# Minibinder variants against the YcgL domain-containing protein ACICU_01724

The target is the YcgL domain-containing protein ACICU_01724 from Acinetobacter baumannii.

Target sequence: MHCDIYRSSKKDEMYIYIARPNYPDETEQADPFEKVPEAVLQAFGRATFVMHLELAPTRKLARVNVLHVLDSLQTKGFFIQMPPEGLINPNAVEPEGLRGA

Starting minibinder: SKSKQELMNEMIMDLIKNIDDDKKLDKIFKKYMKKFNKEDEKILVRMMKIAFSDEELKKLMKIFKKYAKNQ

All structures and binding effects described here are predicted by computation rather than measured.

## I16F+R46T+D54Y

Under I16F+R46T+D54Y, predicted affinity for the target drops sharply, so the starting design remains the template, the best design so far. In the template, I16 in helix 1 grazes target L53 and R59, R46 in helix 3 lies against target R7 and Y15, and D54 in helix 4 brushes target A62. The variant has no reliable bound position, and the loss cannot be assigned to any one replacement.

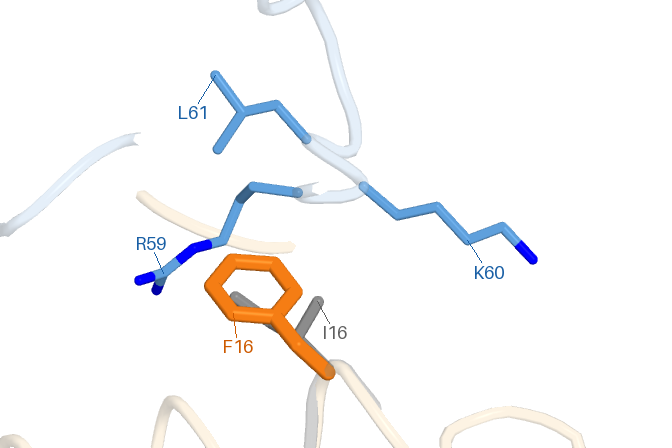
I16F near target R59, K60 and L61, with the old binder laid onto the new pose, the old side chain gray, the new one orange and target residues blue. These views use one predicted model apiece and draw its polar contacts as dashes; the text goes by what most predictions agree on, which may be fewer bonds.

## I16G+I50F+A51Q

I16G+I50F+A51Q is worth a look, because it severely impairs predicted binding. In the template's helix 3, I50 rests on target Y15 and M51, and A51 on target L53. The variant cannot be placed with confidence and is dropped. Larger side chains may crowd this patch, and glycine may loosen helix 1, but these effects cannot be separated.

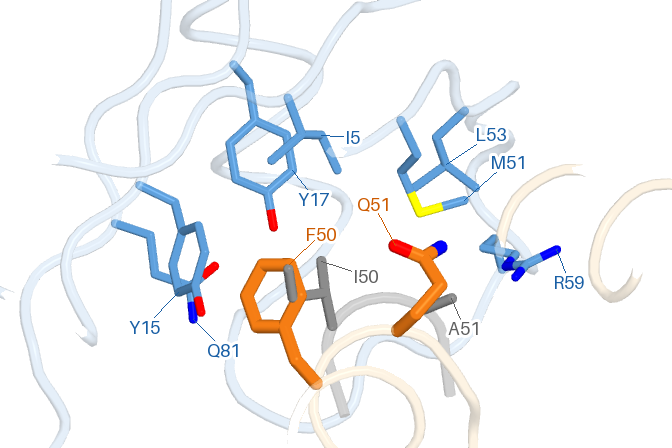
I50F and A51Q among target I5, Y15, Y17, M51 and L53.

## A51L

The computed binding outcome for A51L, compared with the template, is a large loss. Alanine sits against target L53, whereas leucine leaves no convincing bound arrangement. Both are hydrophobic, so the likely problem is size: helix 3 seems to approach the target too closely here to admit leucine. A51 stays.

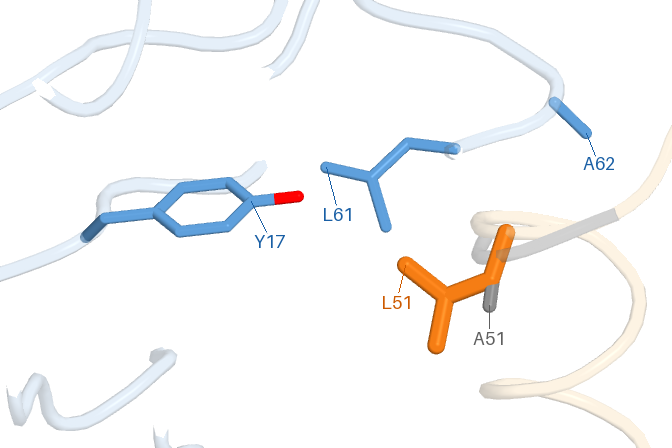
A51L near target Y17, L61 and A62, with the old binder laid onto the new pose.

## N9Q

It seems from the prediction that the N9Q variant binds more strongly than the template, which it now succeeds. Both amides hydrogen-bond from helix 1 to the backbone of target H52, a strand residue, but glutamine leans on H52 where asparagine leans on target M51. Binder I12 now meets target M51, binder I50 reaches target I5, and binder K49 nears the like-charged target R63. The extra methylene may let the helices settle better while preserving the hydrogen bond.

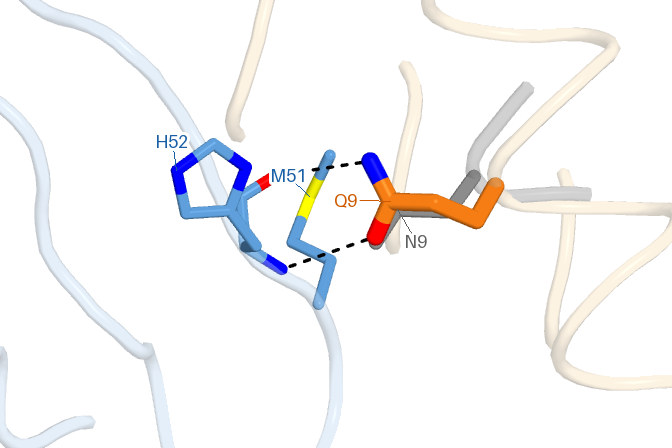
N9Q beside target M51 and H52.

## I43E

Under I43E, predicted affinity holds steady, and the template is unchanged. In helix 3, isoleucine makes no lasting target contact, while glutamate forms a salt bridge with target R7. Binder A51 gains contact with target M51, but binder I12 loses it, and binder R46 leaves target Y15. These losses, or the cost of taking water from the charges, may offset the bridge.

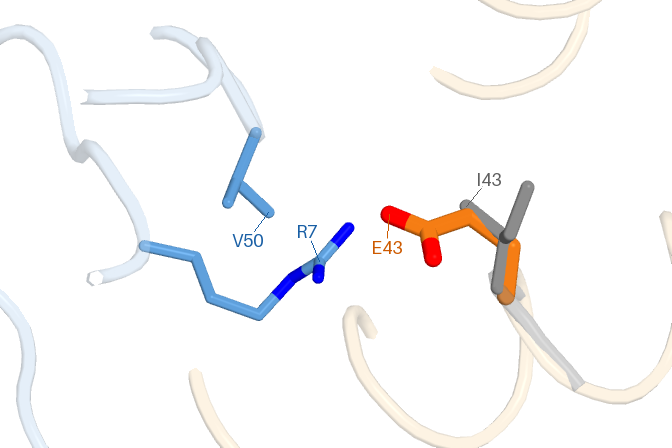
I43E beside target R7 and V50.

## Q9N+D54K

Q9N+D54K merits a look, because it impairs modelled binding. Binder N9 retains the hydrogen bond to target H52, but K54 only skims target A62, on which the template's D54 rests. Binder I50 also leaves target M51, and binder A51 loses its backbone hydrogen bond to target R59. Undoing the favorable N9Q is a plausible cause, though it is not isolated here. The template stands.

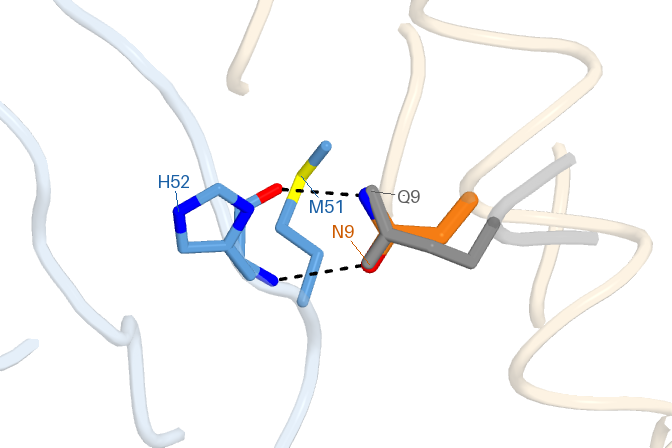
Q9N beside target M51 and H52.

## R46M+F52I

Relative to the template, the predicted outcome for R46M+F52I is a large loss, and neither replacement is kept. Methionine removes the like-charge pairing with target R7 and trades contact with target Y15 for V50. Binder loop position 52 keeps its backbone hydrogen bond with target A62, yet binder I50 leaves target I5 and binder A51 loses its bond to target R59. The beta-branched isoleucine might strain the loop, or arginine might be useful despite its charge.

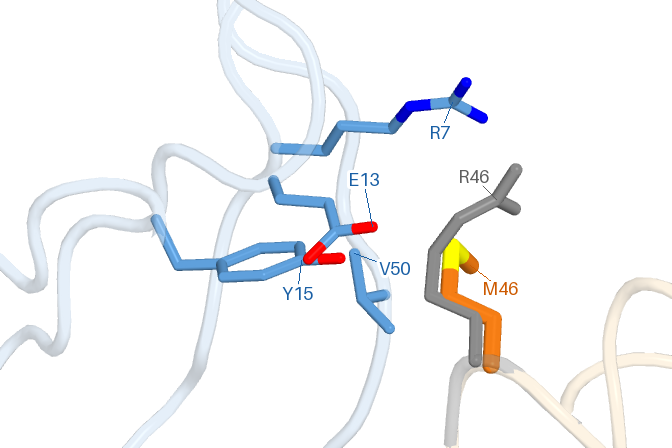
R46M among target R7, E13, Y15 and V50.

## K49W

The K49W variant seems, as modelled, to bind slightly less strongly than the template, and is set aside. Tryptophan in helix 3 keeps lysine's contact with target R63 without the like charge, and reaches I88, V93, E94 and E96 near the target's C terminus. Meanwhile, binder R46 and A51 lose target Y15 and L53, respectively. Contacts with a possibly mobile tail may be a poor exchange for those on the strands.

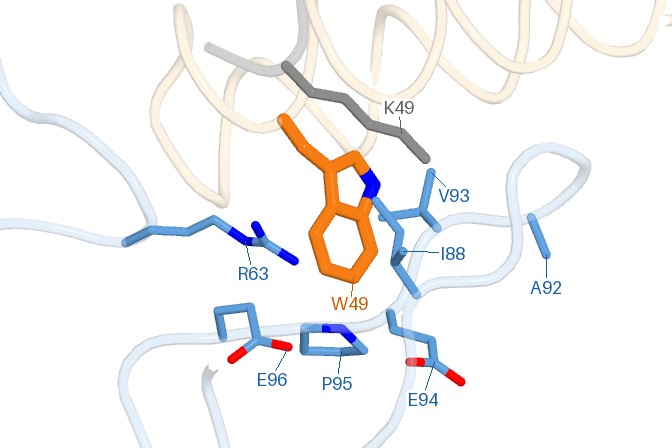
K49W with target R63, I88, V93, E94 and E96.

## K34P+D54K

Under K34P+D54K, expected affinity stays about level, and the pair is not adopted. Position 34 in helix 2 has no steady target contact before or after, and binder K54 rests on target A62 as aspartate does. Binder K49 is no longer close to the charge of target R63, with no evident net benefit.

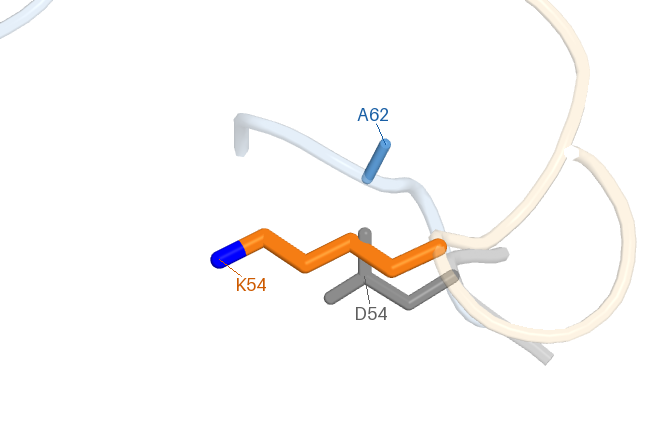
D54K beside target A62.

## D21S+I43E

D21S+I43E is worth noting, because it hardly moves predicted binding. Binder loop position 21 stays out of the interface, and E43 again pairs with target R7. Binder R46 withdraws from that arginine, and binder Q9 takes over from I12 on target M51. The salt bridge again brings no clear advantage, so the template is retained.

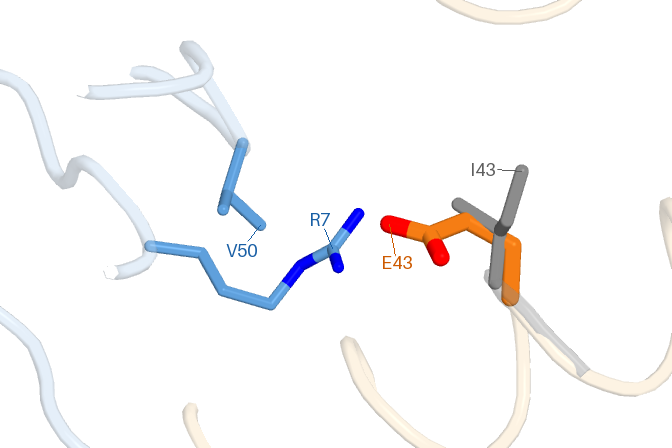
I43E with target R7 and V50.

## L25V+K38E

The computed outcome for L25V+K38E, against the template, is a slight gain, and both replacements are carried forward. Neither position 25 in helix 2 nor position 38 in helix 3 steadily touches the target in either design. The contacts do not explain the improvement.

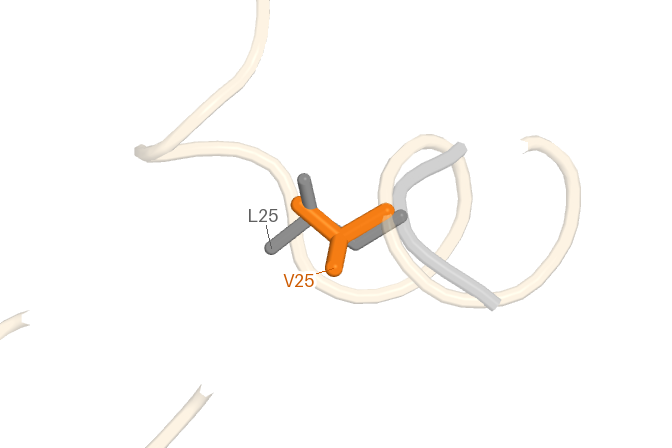
L25V, with no target residue close enough to draw.

## Q5L+Q9L+A51Y

The Q5L+Q9L+A51Y variant appears in the prediction to bind far less strongly than the template. It has no dependable bound position and is discarded. Leucine side chains cannot make the hydrogen bonds that binder Q5 and Q9 form with the backbone of target V50 and H52. Tyrosine at binder position 51 probably crowds the site by target L53, in keeping with A51L, though each replacement's share is unknown.

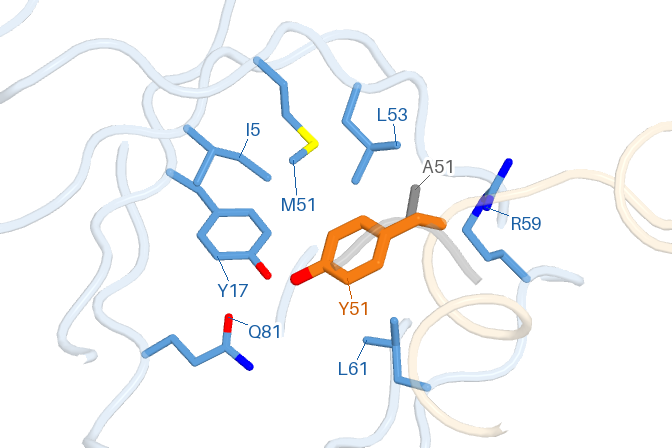
A51Y among target I5, Y17, M51, L53, R59 and L61.

## F52L+D54K

Under F52L+D54K, predicted affinity goes up slightly, making this variant the template. Binder L52 preserves the loop's backbone bond with target A62, and K54 still touches A62 but gives up aspartate's salt bridge with target R63. Binder Q9 adds a hydrogen bond to target H52, binder I16 and K49 settle against target R59 and R63, and binder S53 loses its backbone bond with target K60. Earlier variants containing D54K show no gain, which hints at a role for F52L without isolating it.

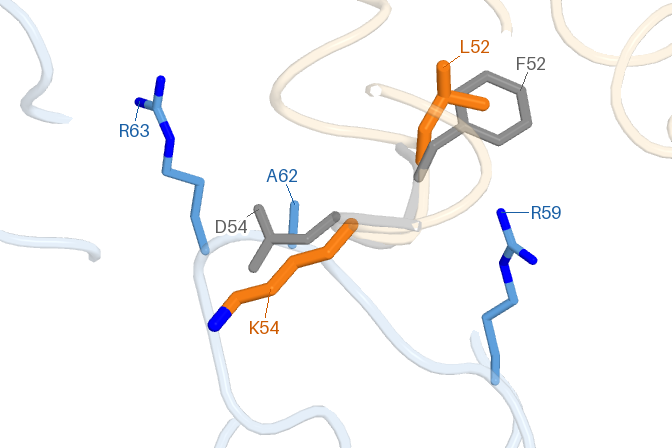
F52L and D54K near target R59, A62 and R63.

## S3T+I12V+I43E

S3T+I12V+I43E deserves a look, because it slightly improves computed binding. All three enter the template. Binder position 3 stays off the target, V12 grazes target M51 as isoleucine does, and E43 bridges to target R7. Binder M47 gains target V50, while the newly added Q9 and I16 contacts lapse and binder R46 leaves target Y15. Since I43E alone is neutral on an earlier template, the bridge cannot simply take the credit.

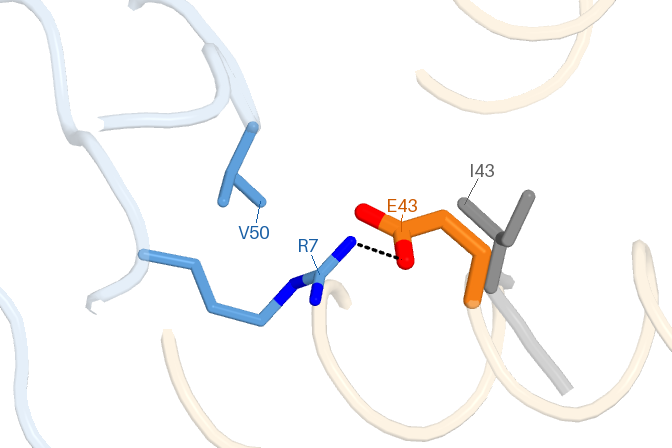
I43E next to target R7 and V50.

## N37S

With the template as the point of comparison, the predicted outcome for N37S is a loss, so N37 stays. Neither residue at this binder loop position holds a target contact, and binder Q9, V12 and M13 actually gain interactions. The contacts leave the loss unexplained; asparagine may help shape the turn into helix 3.

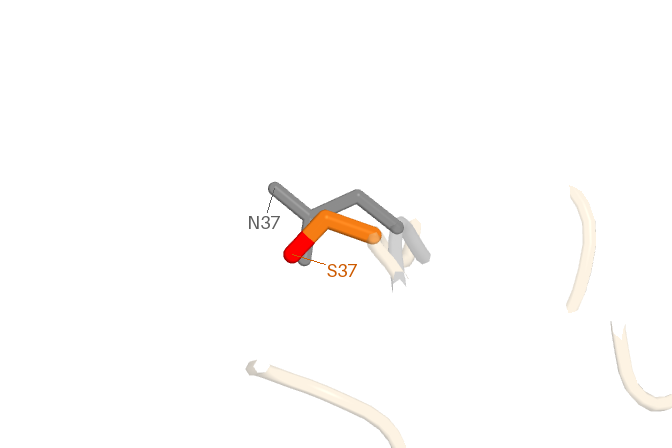
N37S, with no target residue near enough to show.

## V12I+K54D

It seems that the V12I+K54D variant, as computed, binds less strongly than the template, and it is not kept. Binder I12 presses more fully on target M51 than valine does, and position 54 stays on target A62. However, binder E43 loses its salt bridge with target R7, and binder R46 also leaves R7. Added contacts along helix 1 may not make up for this loosening of helix 3.

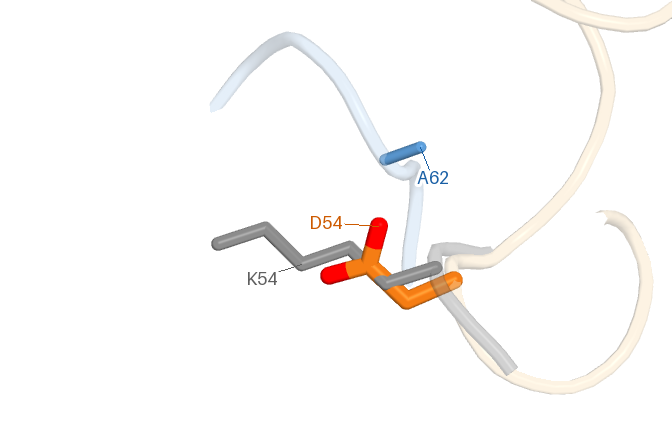
K54D beside target A62.

## S53Q

Under S53Q, predicted affinity goes up, and the variant becomes the template. In the binder loop after helix 3, serine simply lies against target K60. Glutamine hydrogen-bonds to that residue's backbone and rests on target R59, which binder I16 also regains. The longer polar side chain probably fastens the binder and target loops together more effectively.

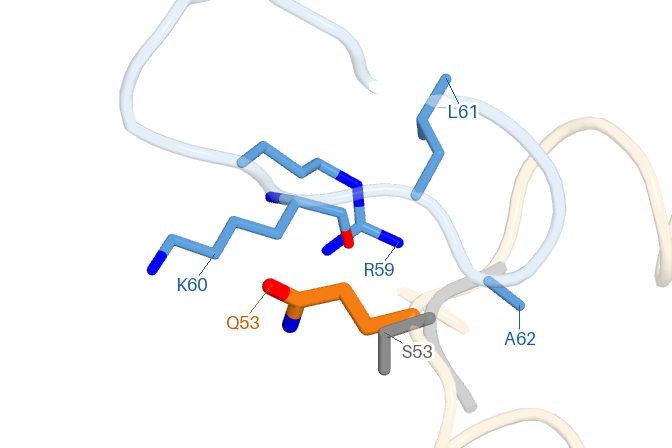
S53Q along target R59, K60, L61 and A62.

## I16L+Q53S+N70G

I16L+Q53S+N70G is worth a look, because it impairs predicted binding. Binder S53 makes a backbone bond with target K60 but lacks glutamine's contact with target R59, which binder L16 now only brushes. Binder position 70 stays off the target, and I50 loses target M51. A weaker hold on R59 would fit the S53Q result, although the other replacements may contribute. The template is unchanged.

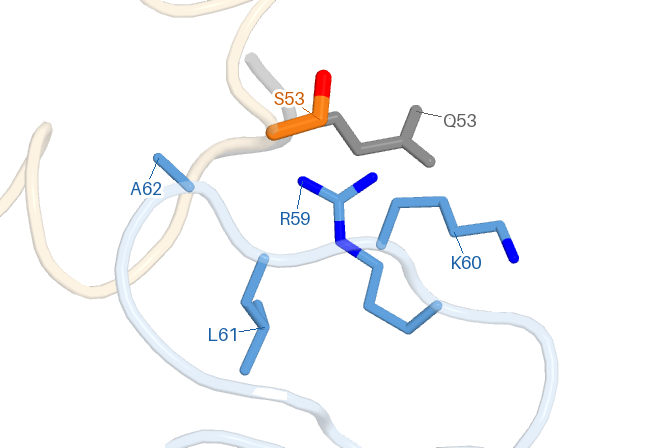
Q53S along target R59, K60, L61 and A62.

## S3T+N9Q+I12V+L25V+K38E+I43E+F52L+S53Q+D54K

The best design overall is the template established by S53Q. It is predicted to bind far better than the starting design, with a confidently modelled interface.

Final minibinder: SKTKQELMQEMVMDLIKNIDDDKKVDKIFKKYMKKFNEEDEKELVRMMKIALQKEELKKLMKIFKKYAKNQ

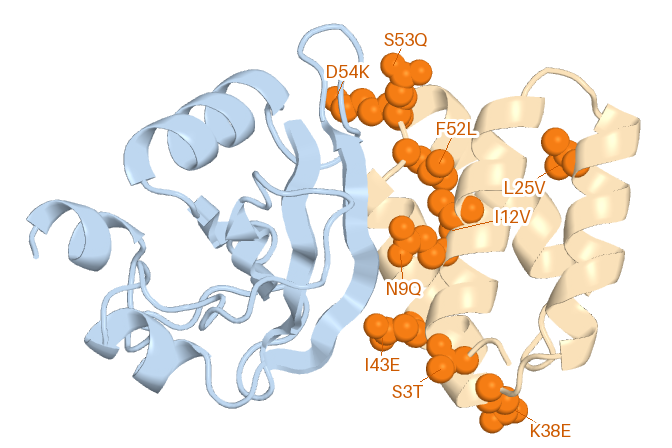
The whole final complex, with the target pale blue, the binder pale orange and side chains that differ from the start as orange spheres.

## What the target wants from a binder

The predictions favor a binder that engages both the target's strands and its R59 to R63 loop. On the strands, binder glutamines 5 and 9 hydrogen-bond to the backbone of target V50 and H52, with glutamine preferred to asparagine at 9. Hydrophobic binder M47, I50 and a small A51 cover the patch formed by target I5, Y15, V50, M51 and L53.

At the target loop, the predictions favor glutamine over serine at binder position 53, where it reaches target R59 and the K60 backbone. Binder L52 bonds through its backbone to target A62, while binder I16 rests on target R59 and binder E56 forms a salt bridge with it. Charge matching alone is a weak guide: the bridge from binder E43 is neutral by itself, and binder R46 and K49 remain beside target arginines.

The predictions argue most clearly against bulk at binder position 51, and also against serine at 37 and, mildly, tryptophan at 49. Leucines at 5 and 9, phenylalanine at 50, isoleucine at 52 and replacements of R46 warrant caution, though their large predicted losses come only from combined replacements.